The starting design was a 77-residue minibinder that lay against its target, a Tyr recombinase domain-containing protein from Bacteroidota, mainly through its first two helices.

Target sequence: MNEAELVKLFNSLPNKKHKAMLFTAYSAGLRVSEIVALKIRDIDSKRMQLFIEKAKGKKDRYVNLSPILLDILRNYVKTYIPKPKVCLFESEQTGTSYPTRTVQQIFNNAKHKAGIRKEIGVHSLRHSFATHLLDKGTDIRYI

Starting design: HHHHHDEDEDEELLAALEIFGKIALPLAAALGSPRLEARVRRSHRNARIFLRVRREYGPSVSPEELRRLTMEAIRRQ

Predicted structure:
Amino acid sequence: MNEAELVKLFNSLPNKKHKAMLFTAYSAGLRVSEIVALKIRDIDSKRMQLFIEKAKGKKDRYVNLSPILLDILRNYVKTYIPKPKVCLFESEQTGTSYPTRTVQQIFNNAKHKAGIRKEIGVHSLRHSFATHLLDKGTDIRYI
Amino acid sequence: HHHHHDEDEDEELLAALEIFGKIALPLAAALGSPRLEARVRRSHRNARIFLRVRREYGPSVSPEELRRLTMEAIRRQ
Repeated sequence: MNEAELVKLFNSLPNKKHKAMLFTAYSAGLRVSEIVALKIRDIDSKRMQLFIEKAKGKKDRYVNLSPILLDILRNYVKTYIPKPKVCLFESEQTGTSYPTRTVQQIFNNAKHKAGIRKEIGVHSLRHSFATHLLDKGTDIRYI
Repeated sequence: HHHHHDEDEDEELLAALEIFGKIALPLAAALGSPRLEARVRRSHRNARIFLRVRREYGPSVSPEELRRLTMEAIRRQ
């Protein structure tokens, strides 16, 4: 997915929560299962890390948290209505985490609106240049 | 030879940073805060300065010295 397609995809998302959710997958390189499980308390602004709890693999991990992502997430949590309480991204239908299937549908709807005909899913976001940048050890305090 | 710090990798990282900024800035605008937009622009600029300093000095200095040099370069902006 090229730069113009990425920008158009994000502009085609329906609300601030969905934008922030998919941007987190993009910028932190997260799987859909990790995004839906992410909690507000998993954001460690002192260490500039996200705690990623793995559902099946016994390994939890930390990923670097960029200053840009932190600023965006803080603004989202502060301003979005209804305000998230435990899960960072709550389903308004259930008040709890999204099913992964729902996040995939959110992506597919935005992809359709953006006119992107590629056979790609949400996982394509985690293989983006932003994930590559963080994996190569760029000092996260400046991103 | 002092600048043989994976020049192709640094160029890839700079390109990735430009794309990241082009996505993050419109998202910041959609969240509706001019202060958030300003912070995103500053963070993007500072990250670019860091990568330039790392490209120039990386193998020759410690991470702490890279930070110091980066902070100096930021102040000169």

The binder's first helix ran across a largely hydrophobic surface, from target Phe129 and Leu133 past Phe23 to Ile72, and its second lay along target Ile68, Asp71 and Asn75. Salt bridges joined binder Lys22 to target Glu3 and binder Arg39 to target Asp71. All structures and effects on binding described here were computed rather than measured.

The first trial put serine in place of Glu12 and phenylalanine in place of Leu17. Once these were adopted, the binder was predicted to bind about as before. Ser12 met target Phe129 and Leu133, where glutamate had made no steady contact, while position 17 moved from target Leu133 to Leu134. Neither substitution was kept.

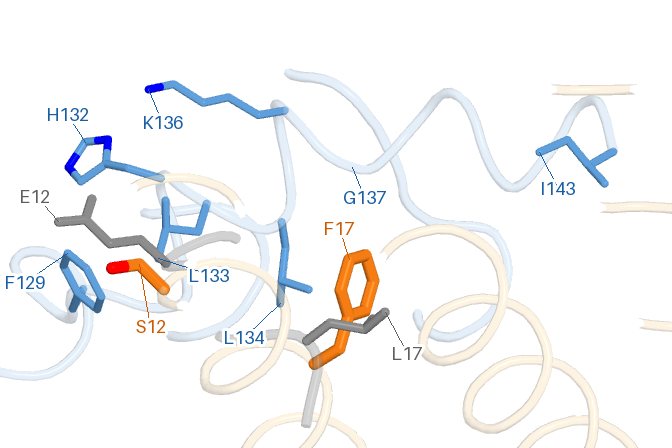
Serine in place of Glu12 and phenylalanine in place of Leu17 near target Phe129, Leu133 and Leu134, with old side chains gray, new ones orange and target residues blue. Each close-up shows one of several predicted models, with close polar atoms joined by dashes; a bond that most other predictions lack is treated as absent in the text.

Tyrosine in place of Arg39, with methionine in place of Arg67, worsened predicted affinity. The variant could not be placed with confidence. Since Arg67 had only grazed target Tyr142, losing the salt bridge to target Asp71 was the likelier cause, though the two were not separated.

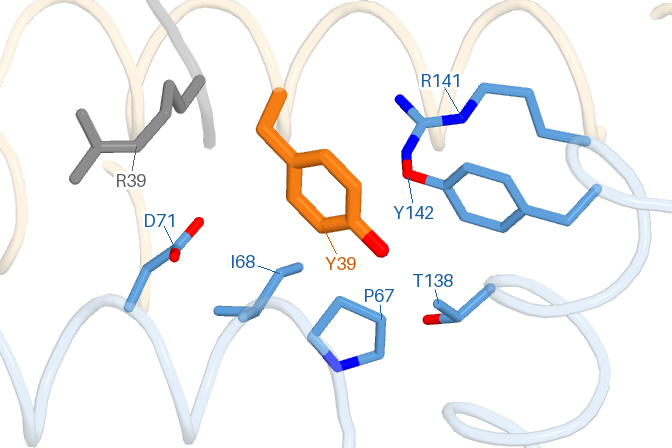
Tyrosine in place of Arg39, near target Ile68 and Asp71.

Threonine in place of Ala30 and lysine in place of Leu36 greatly reduced computed affinity. No reliable pose emerged. Ala30 had rested on target Lys19, and Leu36 on target Asp71, Ile72 and Asn75, so either added bulk at the former or charge at the latter could have interfered.

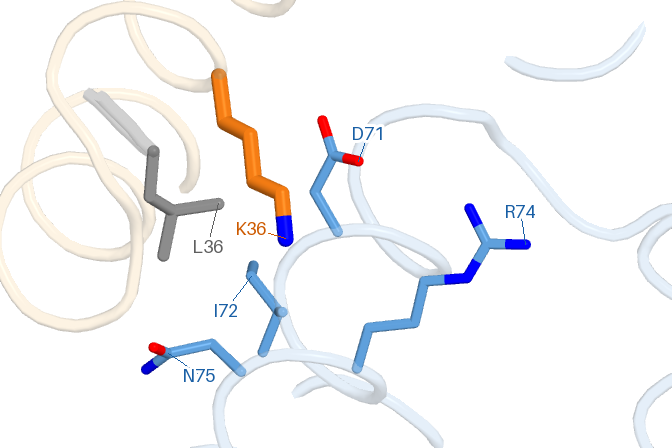
Lysine in place of Leu36, near target Asp71, Ile72 and Asn75.

With valine in place of Ala24, the binder was expected to grip the target worse. Its placement became uncertain. The alanine had sat against target Phe23, probably with too little room for a branched side chain.

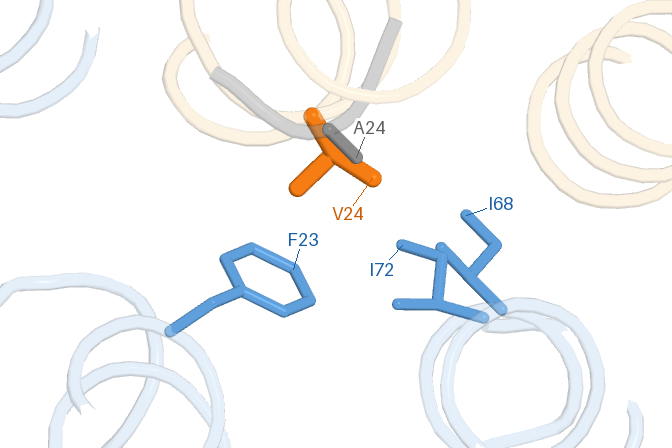
Valine in place of Ala24, laid onto the earlier design's pose, near target Phe23, Ile68 and Ile72.

Given glutamate in place of Leu13, the binder was modelled as binding about as tightly as before. Position 13 kept target Leu133 and exchanged Lys136 for Phe129. The pose shifted, bringing binder Leu51 onto target Leu133 and binder Met71 onto target Ile140, which may have offset the loss of a hydrophobic side chain. The starting design remained the best so far.

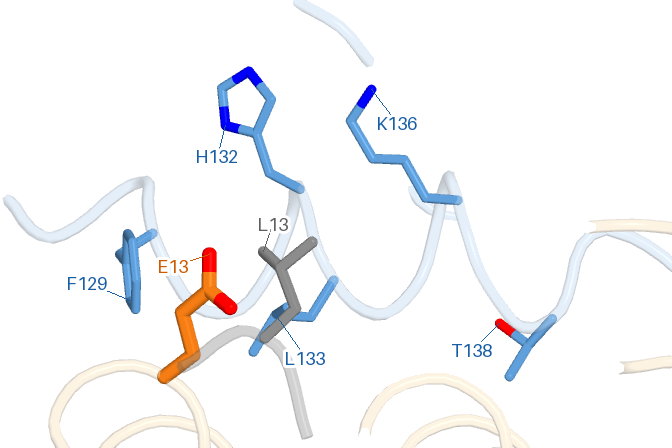
Glutamate in place of Leu13, near target Phe129, Leu133 and Lys136.

The next trial combined alanine in place of Leu13 with histidine in place of Ser33, and predicted affinity fell. No dependable pose was found. Alanine offered less surface to target Leu133 and Lys136, while histidine enlarged a loop residue that had just brushed target Asn75; either could have mattered.

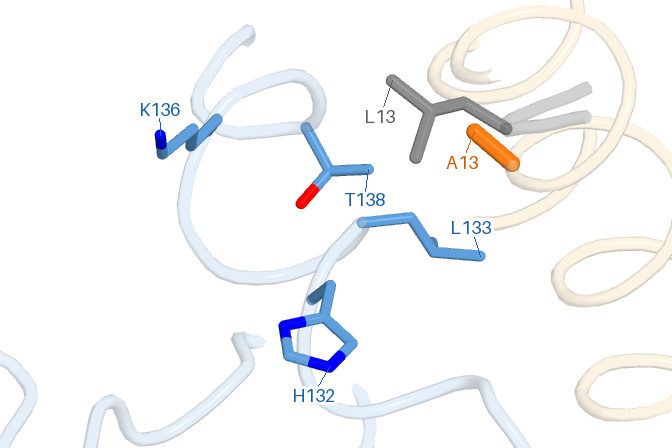
Alanine in place of Leu13, near target Leu133 and Lys136.

Lysine in place of Ile19 lowered computed affinity. Isoleucine had packed against target Glu3, and although lysine might have paired with that acid, the variant had no well-defined pose. Nonpolar bulk seemed more useful here than a complementary charge.

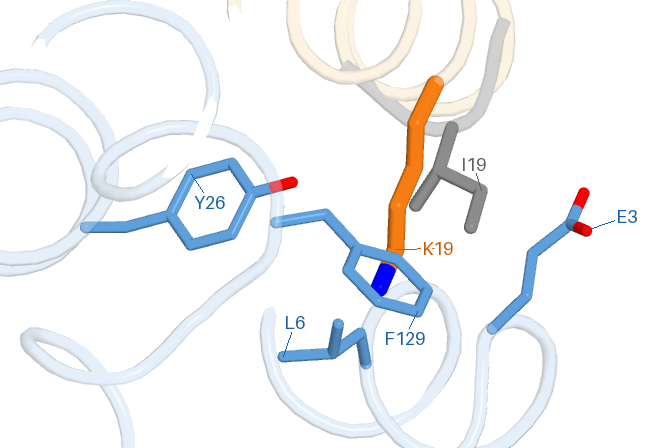
Lysine in place of Ile19, laid onto the earlier design's pose, near target Glu3, Leu6 and Tyr26.

With leucine in place of Ile23, the binder was predicted to grip better. Leucine retained target Leu6, Phe10, Phe23 and Tyr26 and added Val7; nearby, binder Leu27 gained target Ala20 while binder Ala30 left target Lys19. Branching farther from the backbone apparently suited this hydrophobic pocket. This became the best design so far.

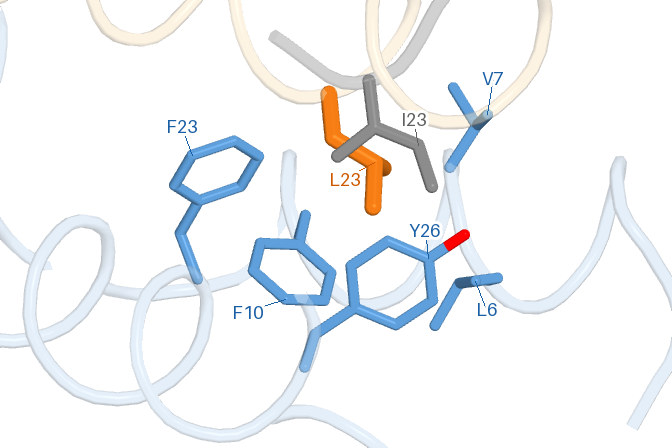
Leucine in place of Ile23, among target Leu6, Val7, Phe10, Phe23 and Tyr26.

When tyrosine stood in place of Phe50, binding was expected to stay much the same. The ring kept target Ile143 but lost Asp139 and Ile140, while binder Glu9 reached target Lys136. The hydroxyl brought no evident benefit and was not retained.

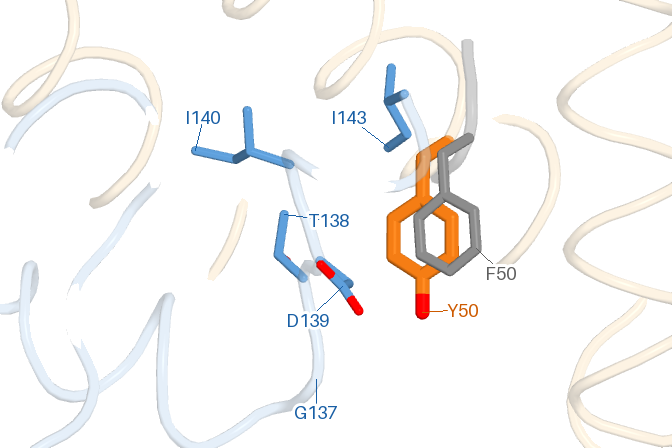
Tyrosine in place of Phe50, near target Asp139, Ile140 and Ile143.

Phenylalanine in place of Leu13, together with lysine in place of Leu36, worsened predicted affinity severely. The complex could not be modelled confidently. Leu13 had by now been only marginally in contact, whereas Leu36 still covered target Asp71, Ile72 and Asn75. Both trials containing Lys36 had suffered heavily, implicating it without isolating it.

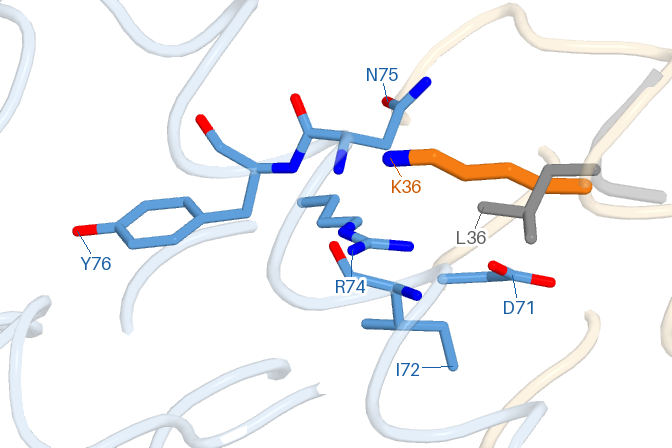
Lysine in place of Leu36, laid onto the earlier design's pose, near target Asp71, Ile72 and Asn75.

Phenylalanine in place of Leu31 reduced modelled affinity. The ring touched the same target residues as leucine, namely Lys16, Ile72, Asn75 and Tyr76, but binder Leu27 lost target Ala20. The larger group may have propped the helix slightly away.

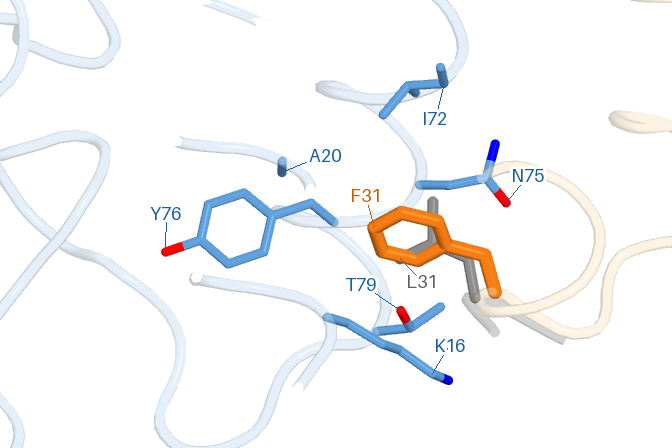
Phenylalanine in place of Leu31, near target Lys16, Ile72, Asn75 and Tyr76.

With isoleucine in place of Pro26 and valine in place of Leu27, the predicted grip was far better. Proline had scarcely reached target Asn11, whereas isoleucine packed against Val7, Phe10, Asn11 and Lys19. Valine kept leucine's partners and added target Phe10. Binder Phe20 also gained target Tyr26, and binder Ala30 gained target Lys16 and Lys19, although binder Arg39 packed less against target Asp71. Removing proline restored a backbone hydrogen-bond donor and may have regularized the helix, but the credit belonged to the pair, and both were carried forward.

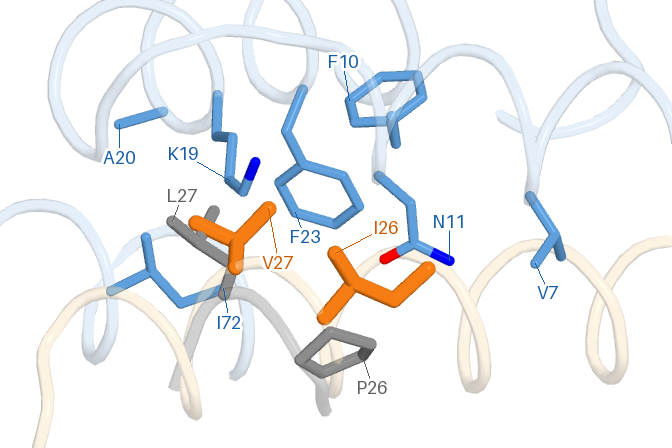
Isoleucine in place of Pro26 and valine in place of Leu27, near target Val7, Phe10, Lys19 and Phe23.

Once methionine was in place of Phe20 and tyrosine in place of Ala47, the binder was predicted to bind more loosely. Position 20 lost target Tyr26, and position 47 moved from target Ile140 to Pro67, Ile68 and Leu134. Other contacts disappeared, including a salt bridge from binder Glu9 to target Lys136, suggesting that the pair disturbed the surrounding fit.

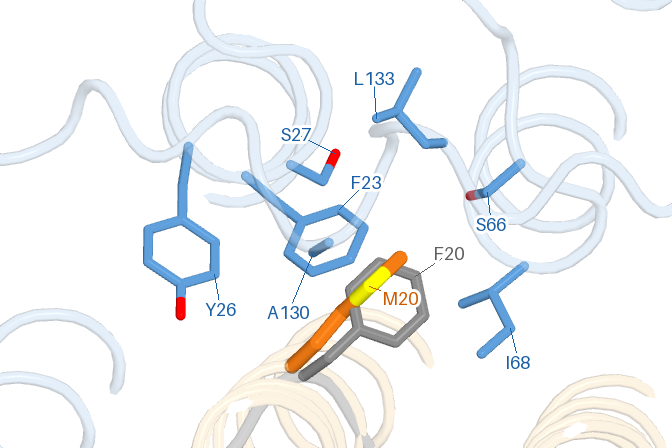
Methionine in place of Phe20, near target Phe23, Tyr26, Ser27 and Ile68.

Tyrosine in place of Phe50 was tried on this newer background, and computed affinity was maintained. Of its target partners, the ring again kept only Ile143, and gains and losses elsewhere appeared to balance. Phenylalanine stayed.

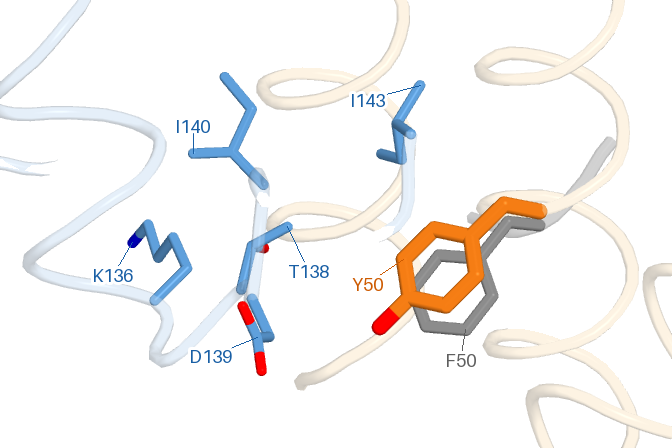
Tyrosine in place of Phe50, near target Asp139, Ile140 and Ile143.

Tyrosine in place of Gly21 and glycine in place of Ala30 enhanced predicted affinity. Tyr21 lay against target Ile68, where glycine had made no steady contact, while Gly30 only skimmed target Lys16 and Lys19, on which alanine had packed. Covering more of the hydrophobic Ile68 was a plausible source of the gain, though it was not tested alone. The pair gave the new best design so far.

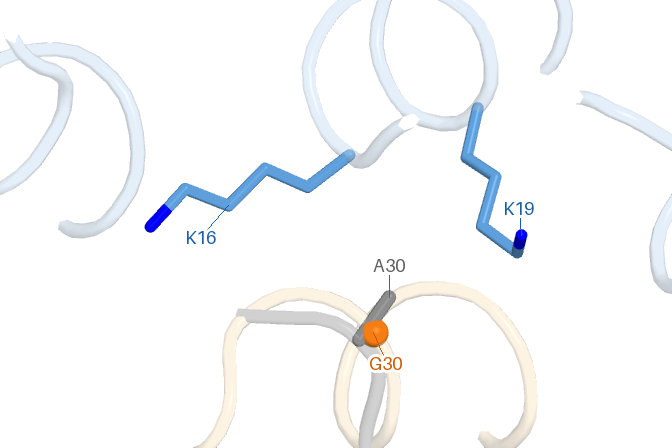
Glycine in place of Ala30, near target Lys16 and Lys19.

With histidine in place of Phe20 and isoleucine in place of Leu23, the modelled grip weakened. Isoleucine kept leucine's partners, but the smaller, more polar histidine lost target Tyr26, Ile68 and Ala130. Both may have contributed, since leucine had already outperformed isoleucine at position 23.

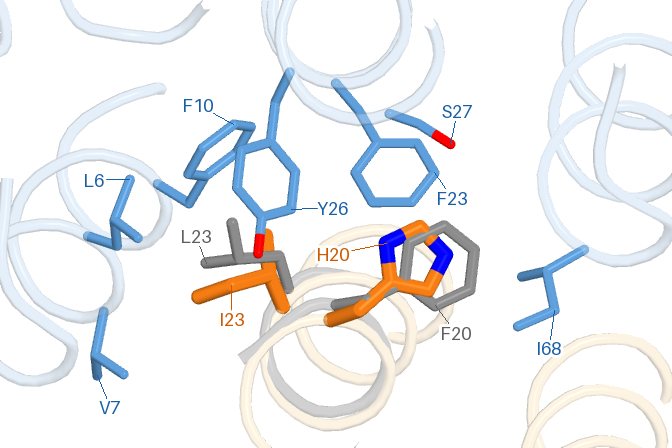
Histidine in place of Phe20 and isoleucine in place of Leu23, near target Phe10, Phe23, Tyr26 and Ile68.

Carrying leucine in place of Phe20 and proline in place of Ser43, the binder was expected to bind less tightly. Both positions lost target Ile68, Leu20 also lost target Ala130, and binder Glu18 came near the like-charged target Glu3. Leucine probably lacked the ring's reach, and proline may have distorted the second helix.

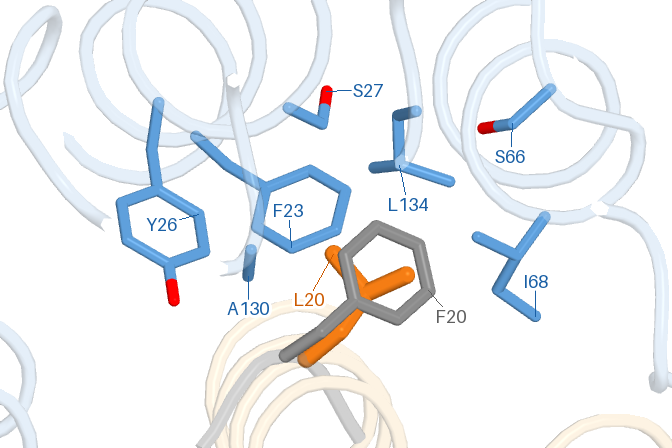
Leucine in place of Phe20, near target Phe23, Tyr26, Ile68 and Ala130.

Methionine went in place of both Phe20 and Tyr21, and predicted affinity declined. Met21 still touched target Ile68, but Met20 retained only target Phe23. A new hydrogen bond from binder Ser33 to target Asn75 evidently did not compensate. The flexible chains seemed poor stand-ins for the two rings.

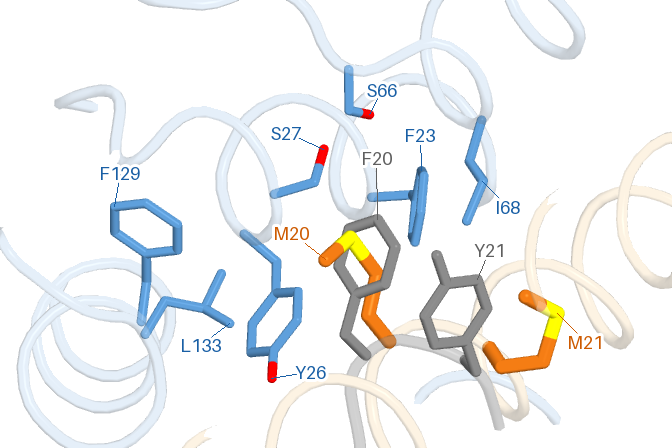
Methionine in place of both Phe20 and Tyr21, near target Phe23, Tyr26 and Ile68.

The best design overall therefore carried tyrosine in place of Gly21, leucine in place of Ile23, isoleucine in place of Pro26, valine in place of Leu27 and glycine in place of Ala30. It was predicted to bind far better than the starting design, with a confidently modelled interface.

Final design: HHHHHDEDEDEELLAALEIFYKLALIVAAGLGSPRLEARVRRSHRNARIFLRVRREYGPSVSPEELRRLTMEAIRRQ

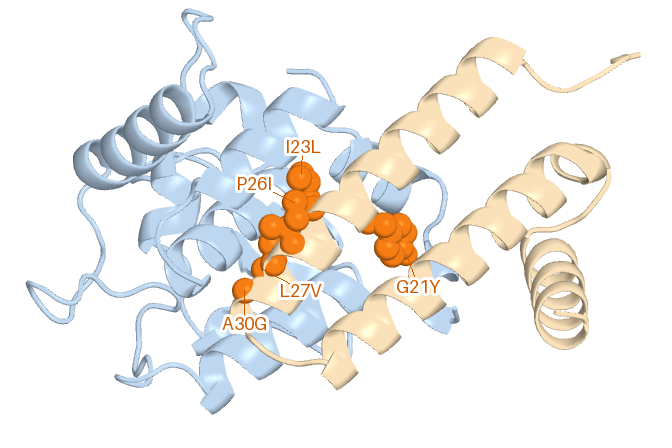
The whole final complex, with the target pale blue, the binder pale orange and the side chains that differ from the start as orange spheres.

For this target, the predictions favored a helix presenting closely fitted hydrophobic side chains to target Val7, Phe10, Phe23, Tyr26, Ile68 and Ile72. On the binder, that meant leucine at 23, isoleucine and valine together at 26 and 27, and tyrosine at 21 paired with glycine at 30. Phenylalanine at 20 spanned target Phe23 to Ala130, and every replacement fared worse, though each came with another substitution. Around this core, the favored designs kept isoleucine at 19, a small alanine at 24, leucines at 31 and 36, and Lys22 and Arg39 opposite target Glu3 and Asp71. The predictions argued against extra bulk at 24 or 31, lysine at 19 and probably at 36, and, less certainly, proline within the contacting helices. The substitutions at binder positions 12, 13, 17 and 50, toward the target's C-terminal end, offered no predicted gain.